An arginine, the last of three in a row on a strand of the target, lay where the binder's N-terminal loop and both of its helices met the site. The target was a YlxR domain-containing protein from Mycobacteriales, and the binder a 66-residue minibinder. Every structure and effect on binding described here was computed, not measured.

Target sequence: MIQRETSASVPGRTDEPQGPVRTCVGCRRRELAAELLRVVAERDGNGDCVVTVDSAGNLPGRGAWLHLDQQCLDSAIRRRAFTRALRITGPPDTSAVVEFFVVELEDGKGRADPATEQVAKNMSTP

Starting binder: PYDDPELLSDRNLLDNVEQLYIIIQGIRDEKRQQSGQAAAELEAEAREWRRIYDRYRRVWLRRRAA

Backbone model:
């Protein structure tokens, strides 16, 4: 098991760089962007807007972010959050995002987003 | 932890204030195309987002004044 060494950021410290933080459009809470899925709006050949998954975080344009959590996706679709956050005119095609969630959640790898990814460091014997 | 705007860096605070503003304006743009109950529901949703936005914006403005 690889454990990541963590510089424990104590709340209230402002002298350390903070990674990008974004608001999840599903649940409205803040989260590190690295823990969220970014999506962008693109146009198809008919001029209709399609919501596209940006796994690498490098596609140009305005982004929207959401947790990889079915409840967040469902809420975002029900409330048309992609339309609003991406400034889309008309109803967007969200099928690519829905399919991405099916694949990712069906894999069932408890990536352990909560994973115990902390570094085992070594520990001194007592 | 990021739901406390006092704990965000200046860059993250600004980015989130801007993100929230865009969402709110999108809802209000949509509301202009509606009437009656649909418009009322959109205004209620805008109000939910605005409560978050006002908390974050207040901290951001204070930091800019410092």
């Amino acid at each position: 098991m690889i454990q990541r060494e963590t510089s424990a950021s104590v709340p209230g410290r402002t002298d350390e760089p903070q990674g990008p933080v974004r608001t999840c459009v599903g649940c409205r809470r803040r989260e590190l962007a690295a823990e969220l899925l970014r999506v962008v709006a693109e146009r198809d050949g008919n001029g209709d807007c399609v919501v596209t998954v940006d796994s690498a975080g490098n596609l140009p344009g305005r982004g929207a972010w959401l947790h990889l959590d079915q409840q967040c996706l469902d809420s975002a679709i029900r409330r048309r959050a992609f339309t609003r956050a991406l400034r889309i005119t008309g109803p967007p095609d969200t099928s690519a995002v829905v399919e991405f969630f099916v694949v990712e959640l069906e894999d069932g790898k408890g990536r352990a987003d909560p994973a115990t990814e902390q570094v085992a460091k070594n520990m001194s014997t007592p | 932890p990021y739901d406390d705007p006092e704990l965000l860096s200046d860059r993250n605070l600004l980015d989130n204030v801007e993100q929230l503003y865009i969402i709110i304006q999108g809802i209000r743009d949509e509301k202009r195309q509606q009437s009656g109950q649909a418009a009322a529901e959109l205004e209620a949703e805008a109000r939910e987002w605005r409560r978050i936005y006002d908390r974050y914006r207040r901290v951001w403005l204070r930091r800019r004044a410092a």

That arginine, Arg30, touched binder Tyr2, Asp3, Asn16 and Tyr56. The binder's first helix ran from target Val21 and Thr23 toward Arg84 and Arg87, while its second covered target Arg28. Each variant was made from the template, the best design up to that point.

## Variant 1: positions 3 and 12

Asp3 to Gln with Asn12 to Ser gave a large predicted loss. In the template, loop residue Asp3 formed salt bridges with target Arg29 and Arg30, and Asn12, on the first helix, hydrogen-bonded to target Gln18 and the backbone of Gly19 and Val21. The variant could not be placed reliably on the target, so neither replacement could be singled out.

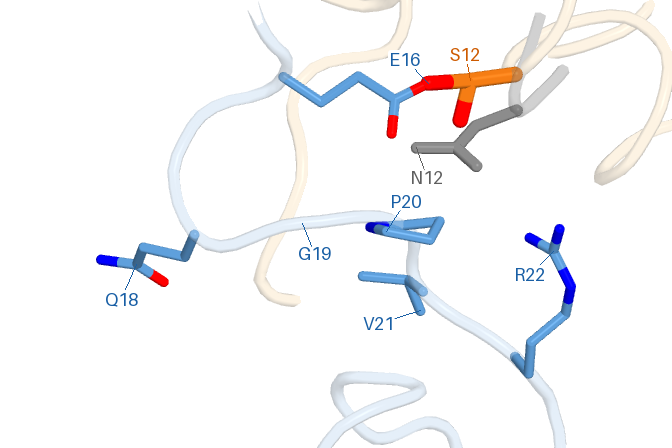
Asn12 to Ser, with the old side chain gray, the new one orange, and target residues including Gln18, Gly19 and Val21 blue. These views use one predicted model apiece and draw its polar contacts as dashes; the text follows the consensus of the predictions, so the two can differ.

## Variant 2: positions 3 and 30

Asp3 to Gln with Glu30 to Asp sharply decreased predicted affinity. The binder shifted, and Gln3 lay against target Glu16 and Val21 instead of pairing with arginines. On the first helix, Asp30 bridged to target Arg28 and Arg79, where Glu30 had reached Arg80 and Arg84. Removing one acid and shortening another may have loosened the original placement.

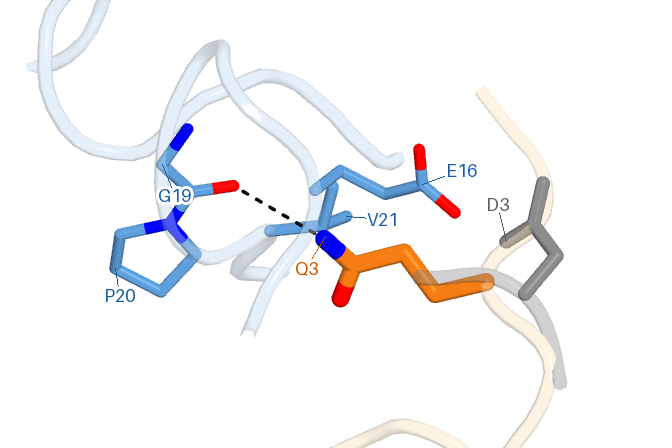
Asp3 to Gln near target Glu16, Gly19 and Val21, with the old binder laid onto the new pose.

## Variant 3: position 9

Ser9 to Asp produced a predicted loss. This loop residue kept its backbone hydrogen bond to target Gln18 and now also rested against it, so the contacts did not explain the decrease.

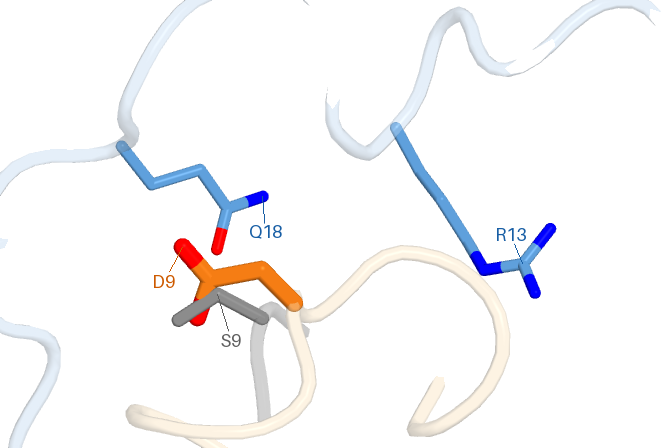
Ser9 to Asp beside target Arg13 and Gln18.

## Variant 4: position 22

With Ile22 to Phe, predicted affinity decreased steeply. Ile22, on the first helix, had lain against target Arg62 and Arg87, but the ring retained only Arg62. Farther away, binder Leu7, Ser9 and Asn12 lost their hydrogen bonds to target Gln18. The bulkier side chain may have disturbed the helix's fit more than new second-helix contacts could offset.

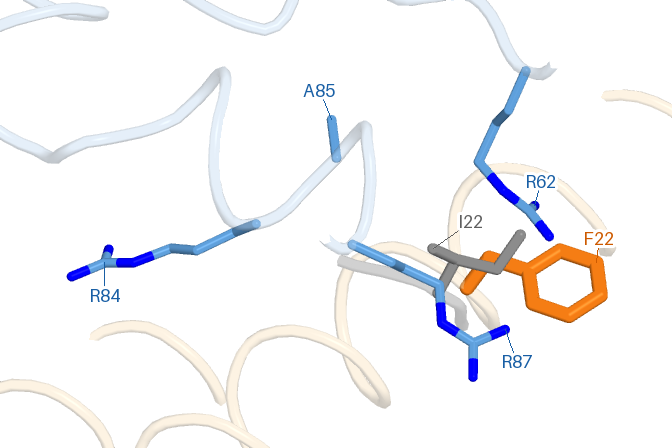
Ile22 to Phe among target Arg62, Arg84, Ala85 and Arg87.

## Variant 5: position 19

Gln19 to Arg brought a large predicted loss. From the middle of the first helix, Gln19 had touched target Thr23 and hydrogen-bonded to its backbone. No dependable arrangement emerged for the variant. A longer, positive side chain plausibly fitted poorly against so arginine-rich a surface.

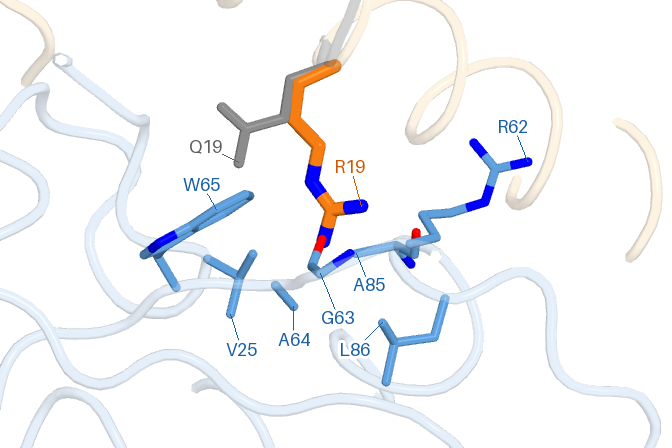
Gln19 to Arg near target Val25, Arg62 and Ala85, with the variant laid onto the earlier design's pose.

## Variant 6: position 20

Leu20 to Tyr increased predicted affinity. Leu20, on the first helix, had only grazed target Thr23, whereas tyrosine settled against it and formed a hydrogen bond. A ring tipped with a hydroxyl probably suited threonine's partly polar, partly nonpolar character. Binder Asp15 and Gln19 also gained hydrogen bonds to target Arg22, although some loop contacts lapsed. This variant became the template.

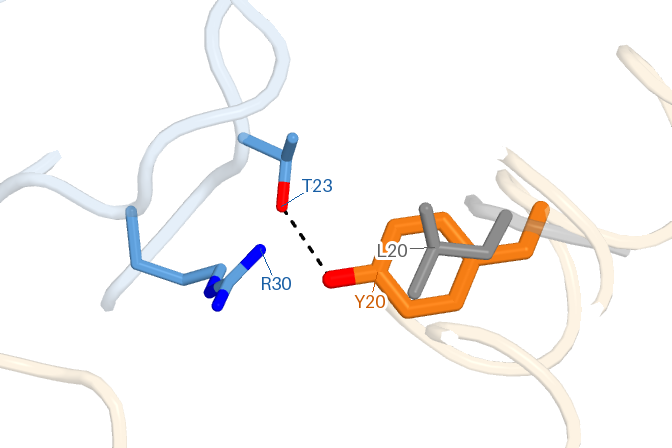
Leu20 to Tyr beside target Thr23 and Arg30.

## Variant 7: positions 48 and 52

Glu48 to Leu and Ile52 to Glu together led to a predicted loss. Both original residues had leaned on target Arg28 from the second helix. Leu48 scarcely reached it, and Glu52 instead formed a salt bridge with target Arg30. Uncovering Arg28 may have cost more than the new charge pair returned.

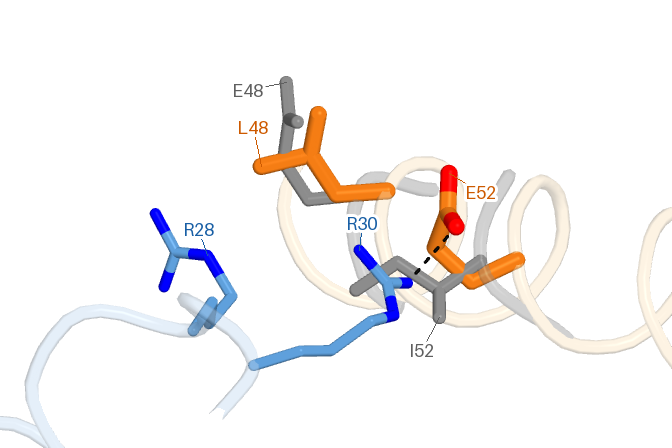
Ile52 to Glu and Glu48 to Leu, with target Arg28 and Arg30.

## Variant 8: positions 12 and 26

Asn12 to Ser with Gly26 to Ser gave a predicted gain. Ser12 kept the hydrogen bond to the target's Val21 backbone and exchanged contact with Pro20 for a hydrogen bond to Glu16, which binder Ser9 also engaged. Farther along the first helix, Gly26 had hardly met target Arg84, while Ser26 supplied both packing and a hydrogen bond. Either could have contributed, and both were carried into the new template.

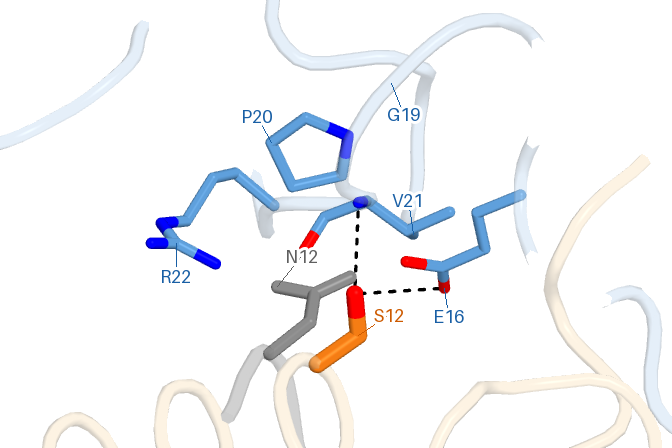
Asn12 to Ser near target Glu16, Pro20 and Val21.

## Variant 9: positions 3 and 30

Asp3 to Phe with Glu30 to His left predicted affinity essentially unchanged, and the template was kept. Phe3 gave up the salt bridges to target Arg29 and Arg30 but lay against Arg30 and Glu31. His30 likewise traded salt bridges for packing against target Arg80 and a hydrogen bond to Arg84. Rings against arginines apparently could substitute for charge pairing here, though opposing effects might have cancelled.

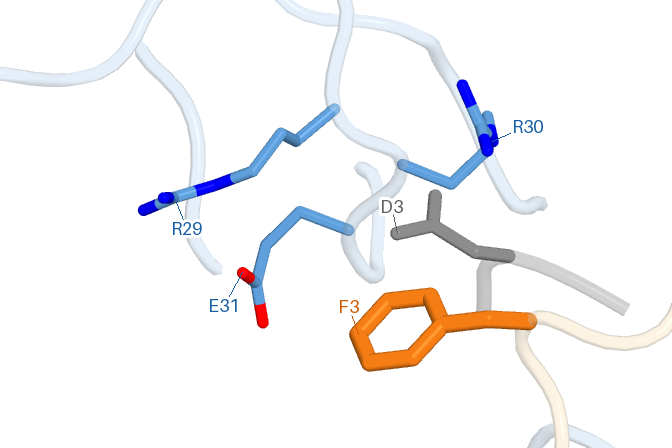
Asp3 to Phe beside target Arg29, Arg30 and Glu31.

## Variant 10: positions 3 and 7

After Asp3 to Ser and Leu7 to Met, predicted affinity decreased greatly. Ser3 lost the salt bridges and merely brushed target Arg30. Leu7 had been at the fringe of target Gly12 and Thr14, and Met7 found no lasting partner. Serine, offering neither charge nor a broad surface, seemed the likelier cause, but was not tested alone.

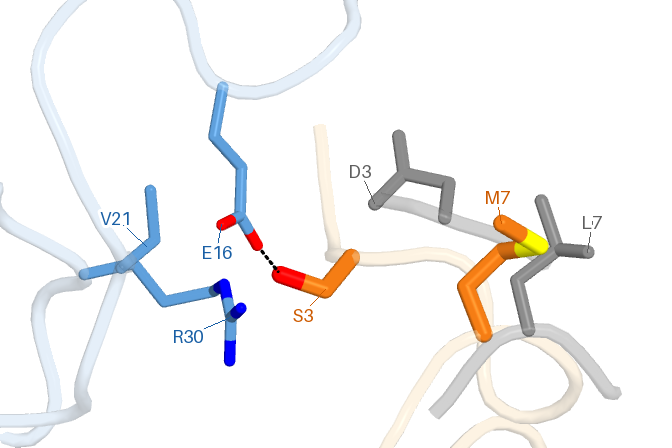
Asp3 to Ser and Leu7 to Met with target Glu16, Val21 and Arg30, the old binder laid onto the new pose.

## Variant 11: positions 6 and 16

Glu6 to Trp with Asn16 to Gly resulted in a predicted loss. Loop position 6 contributed little contact in either form. Asn16, however, had hydrogen-bonded to target Thr23 and the backbone of Val21 and Thr23, and glycine kept none of this. Binder Tyr56 also lost its hydrogen bond to target Arg30. The missing amide, perhaps with glycine's tendency to weaken helices, offered a plausible but unisolated explanation.

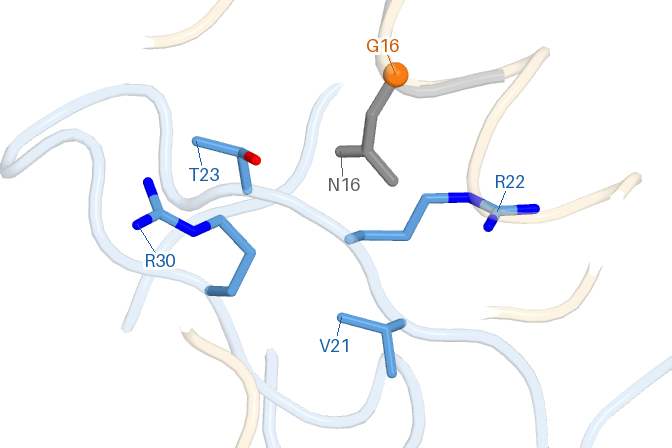
Asn16 to Gly facing target Val21, Arg22, Thr23 and Arg30.

## Variant 12: position 12

Ser12 to Asn, a reversion, made no appreciable difference to predicted affinity. Asparagine kept the bond to the target's Val21 backbone and nestled against Pro20 and Val21, while contacts from binder positions 9 and 12 to target Glu16 disappeared. The gain in variant 8 therefore seemed to come mainly from Ser26. The template retained Ser12.

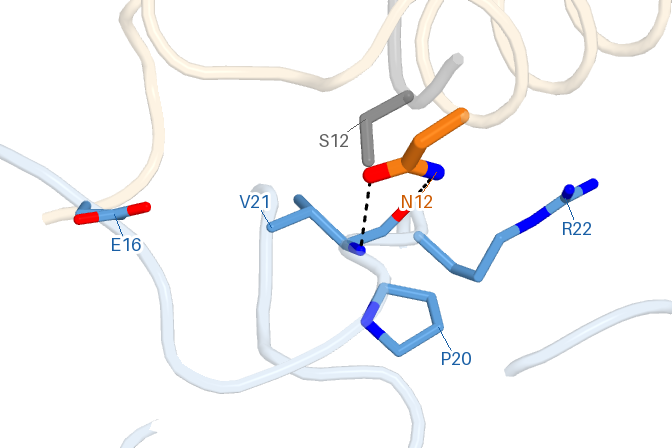
Ser12 to Asn near target Glu16, Pro20 and Val21.

## Variant 13: positions 16 and 22

Asn16 to Asp with Ile22 to Glu caused a large predicted loss. Glu22 stayed against target Arg87 and added salt bridges to it and Arg62, but Asp16 lost the hydrogen bonds to target Val21 and Thr23. Aspartate lacks the amide's ability to donate a hydrogen bond, which may have mattered more than complementary charge, although Glu22 could have shared the blame.

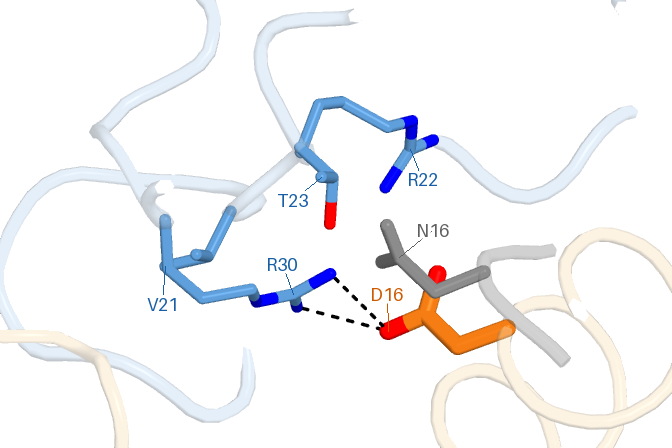
Asn16 to Asp facing target Val21, Arg22 and Thr23.

## Variant 14: positions 12 and 48

With Ser12 to Asn and Glu48 to Arg, predicted affinity decreased markedly. Asn12 hydrogen-bonded to target Arg22 in place of Glu16 and Val21. Arg48 held no stable contact, whereas Glu48 had rested on target Arg28. Since Asn12 alone had been neutral, Arg48 was the probable cause, perhaps through repulsion from Arg28.

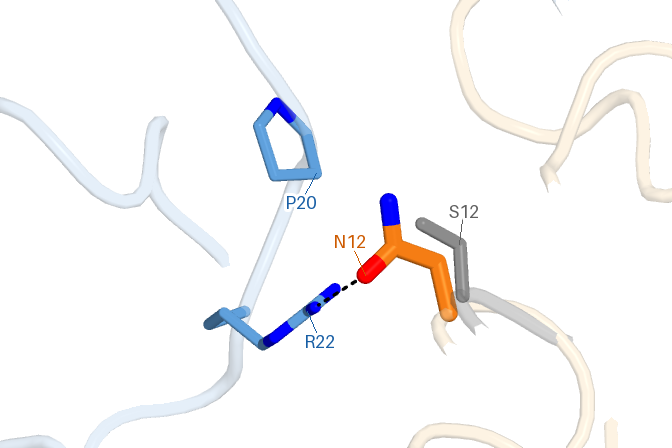
Ser12 to Asn near target Pro20 and Arg22, with the old binder laid onto the new pose.

## Variant 15: positions 12 and 56

Ser12 to Arg and Tyr56 to Glu yielded a large predicted loss. Arg12 forfeited serine's hydrogen bonds and put a positive charge near target Arg22, and binder Asn16 lost its bonds to the target backbone. On the second helix, Glu56 formed a salt bridge with target Arg30 in place of tyrosine's packing and hydrogen bond. Repulsion, loss of the ring, or both could have been responsible.

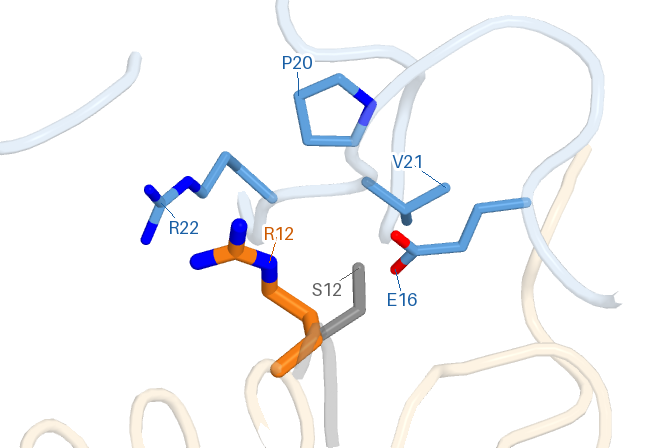
Ser12 to Arg near target Glu16, Val21 and Arg22.

## Variant 16: position 45

Glu45 to Trp left predicted affinity about level and was not carried forward. Glu45, on the second helix, had formed a salt bridge with target Arg28 and touched Arg79. Tryptophan lay against both, while binder Glu48 took over the salt bridge, which may have compensated for the missing charge.

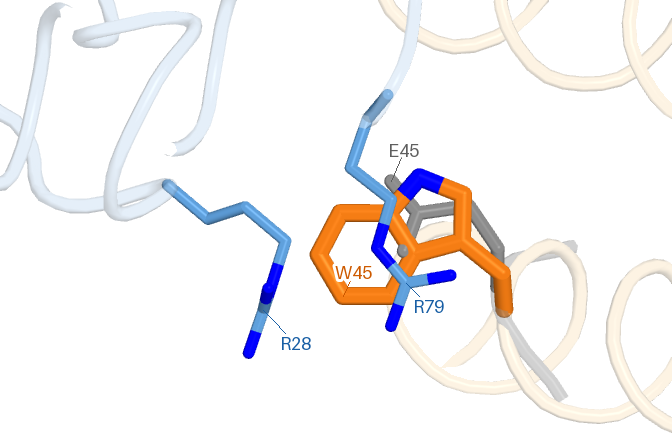
Glu45 to Trp beside target Arg28 and Arg79.

## The resulting design

The best design was variant 8, carrying Asn12 to Ser, Leu20 to Tyr and Gly26 to Ser. It showed a large predicted gain over the start, with a confidently modelled interface.

Final binder: PYDDPELLSDRSLLDNVEQYYIIIQSIRDEKRQQSGQAAAELEAEAREWRRIYDRYRRVWLRRRAA

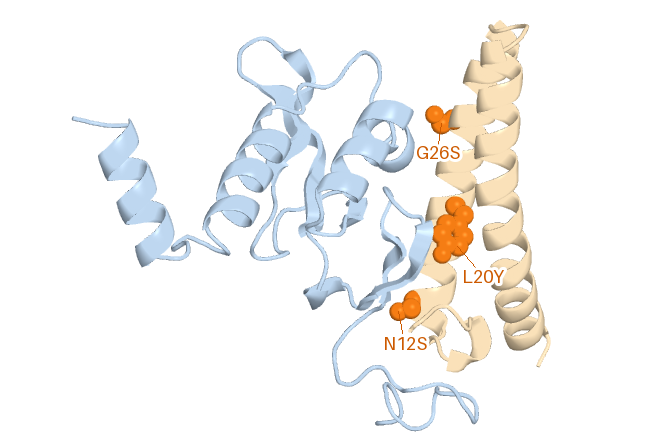
The whole final complex, with the target pale blue, the binder pale orange, and the changed side chains Ser12, Tyr20 and Ser26 as orange spheres.

## What the predictions favored

The predictions favored a first helix that combined hydrogen bonding with close packing, most clearly through binder Tyr20 against target Thr23 and binder Ser26 against target Arg84. They also favored serine or asparagine at position 12 and, on evidence from paired replacements, asparagine at 16 to bond with the target's backbone. Gln19 was preferred to arginine, and Ile22 to phenylalanine.

Around the target's arginines, binder Glu48, Trp49 and Ile52 covered Arg28, while binder Tyr2 and Tyr56 flanked Arg30, though Tyr2 and Trp49 were never varied. Binder positions 3 and 30, changed together, and position 45 accepted either the original acid or a ring.

The changes to avoid were new arginines facing this positive surface and replacements that gave up backbone hydrogen bonds. Adding negative charge was no shortcut either: every variant that placed an acid at a previously uncharged position showed a predicted loss, even when a new salt bridge formed.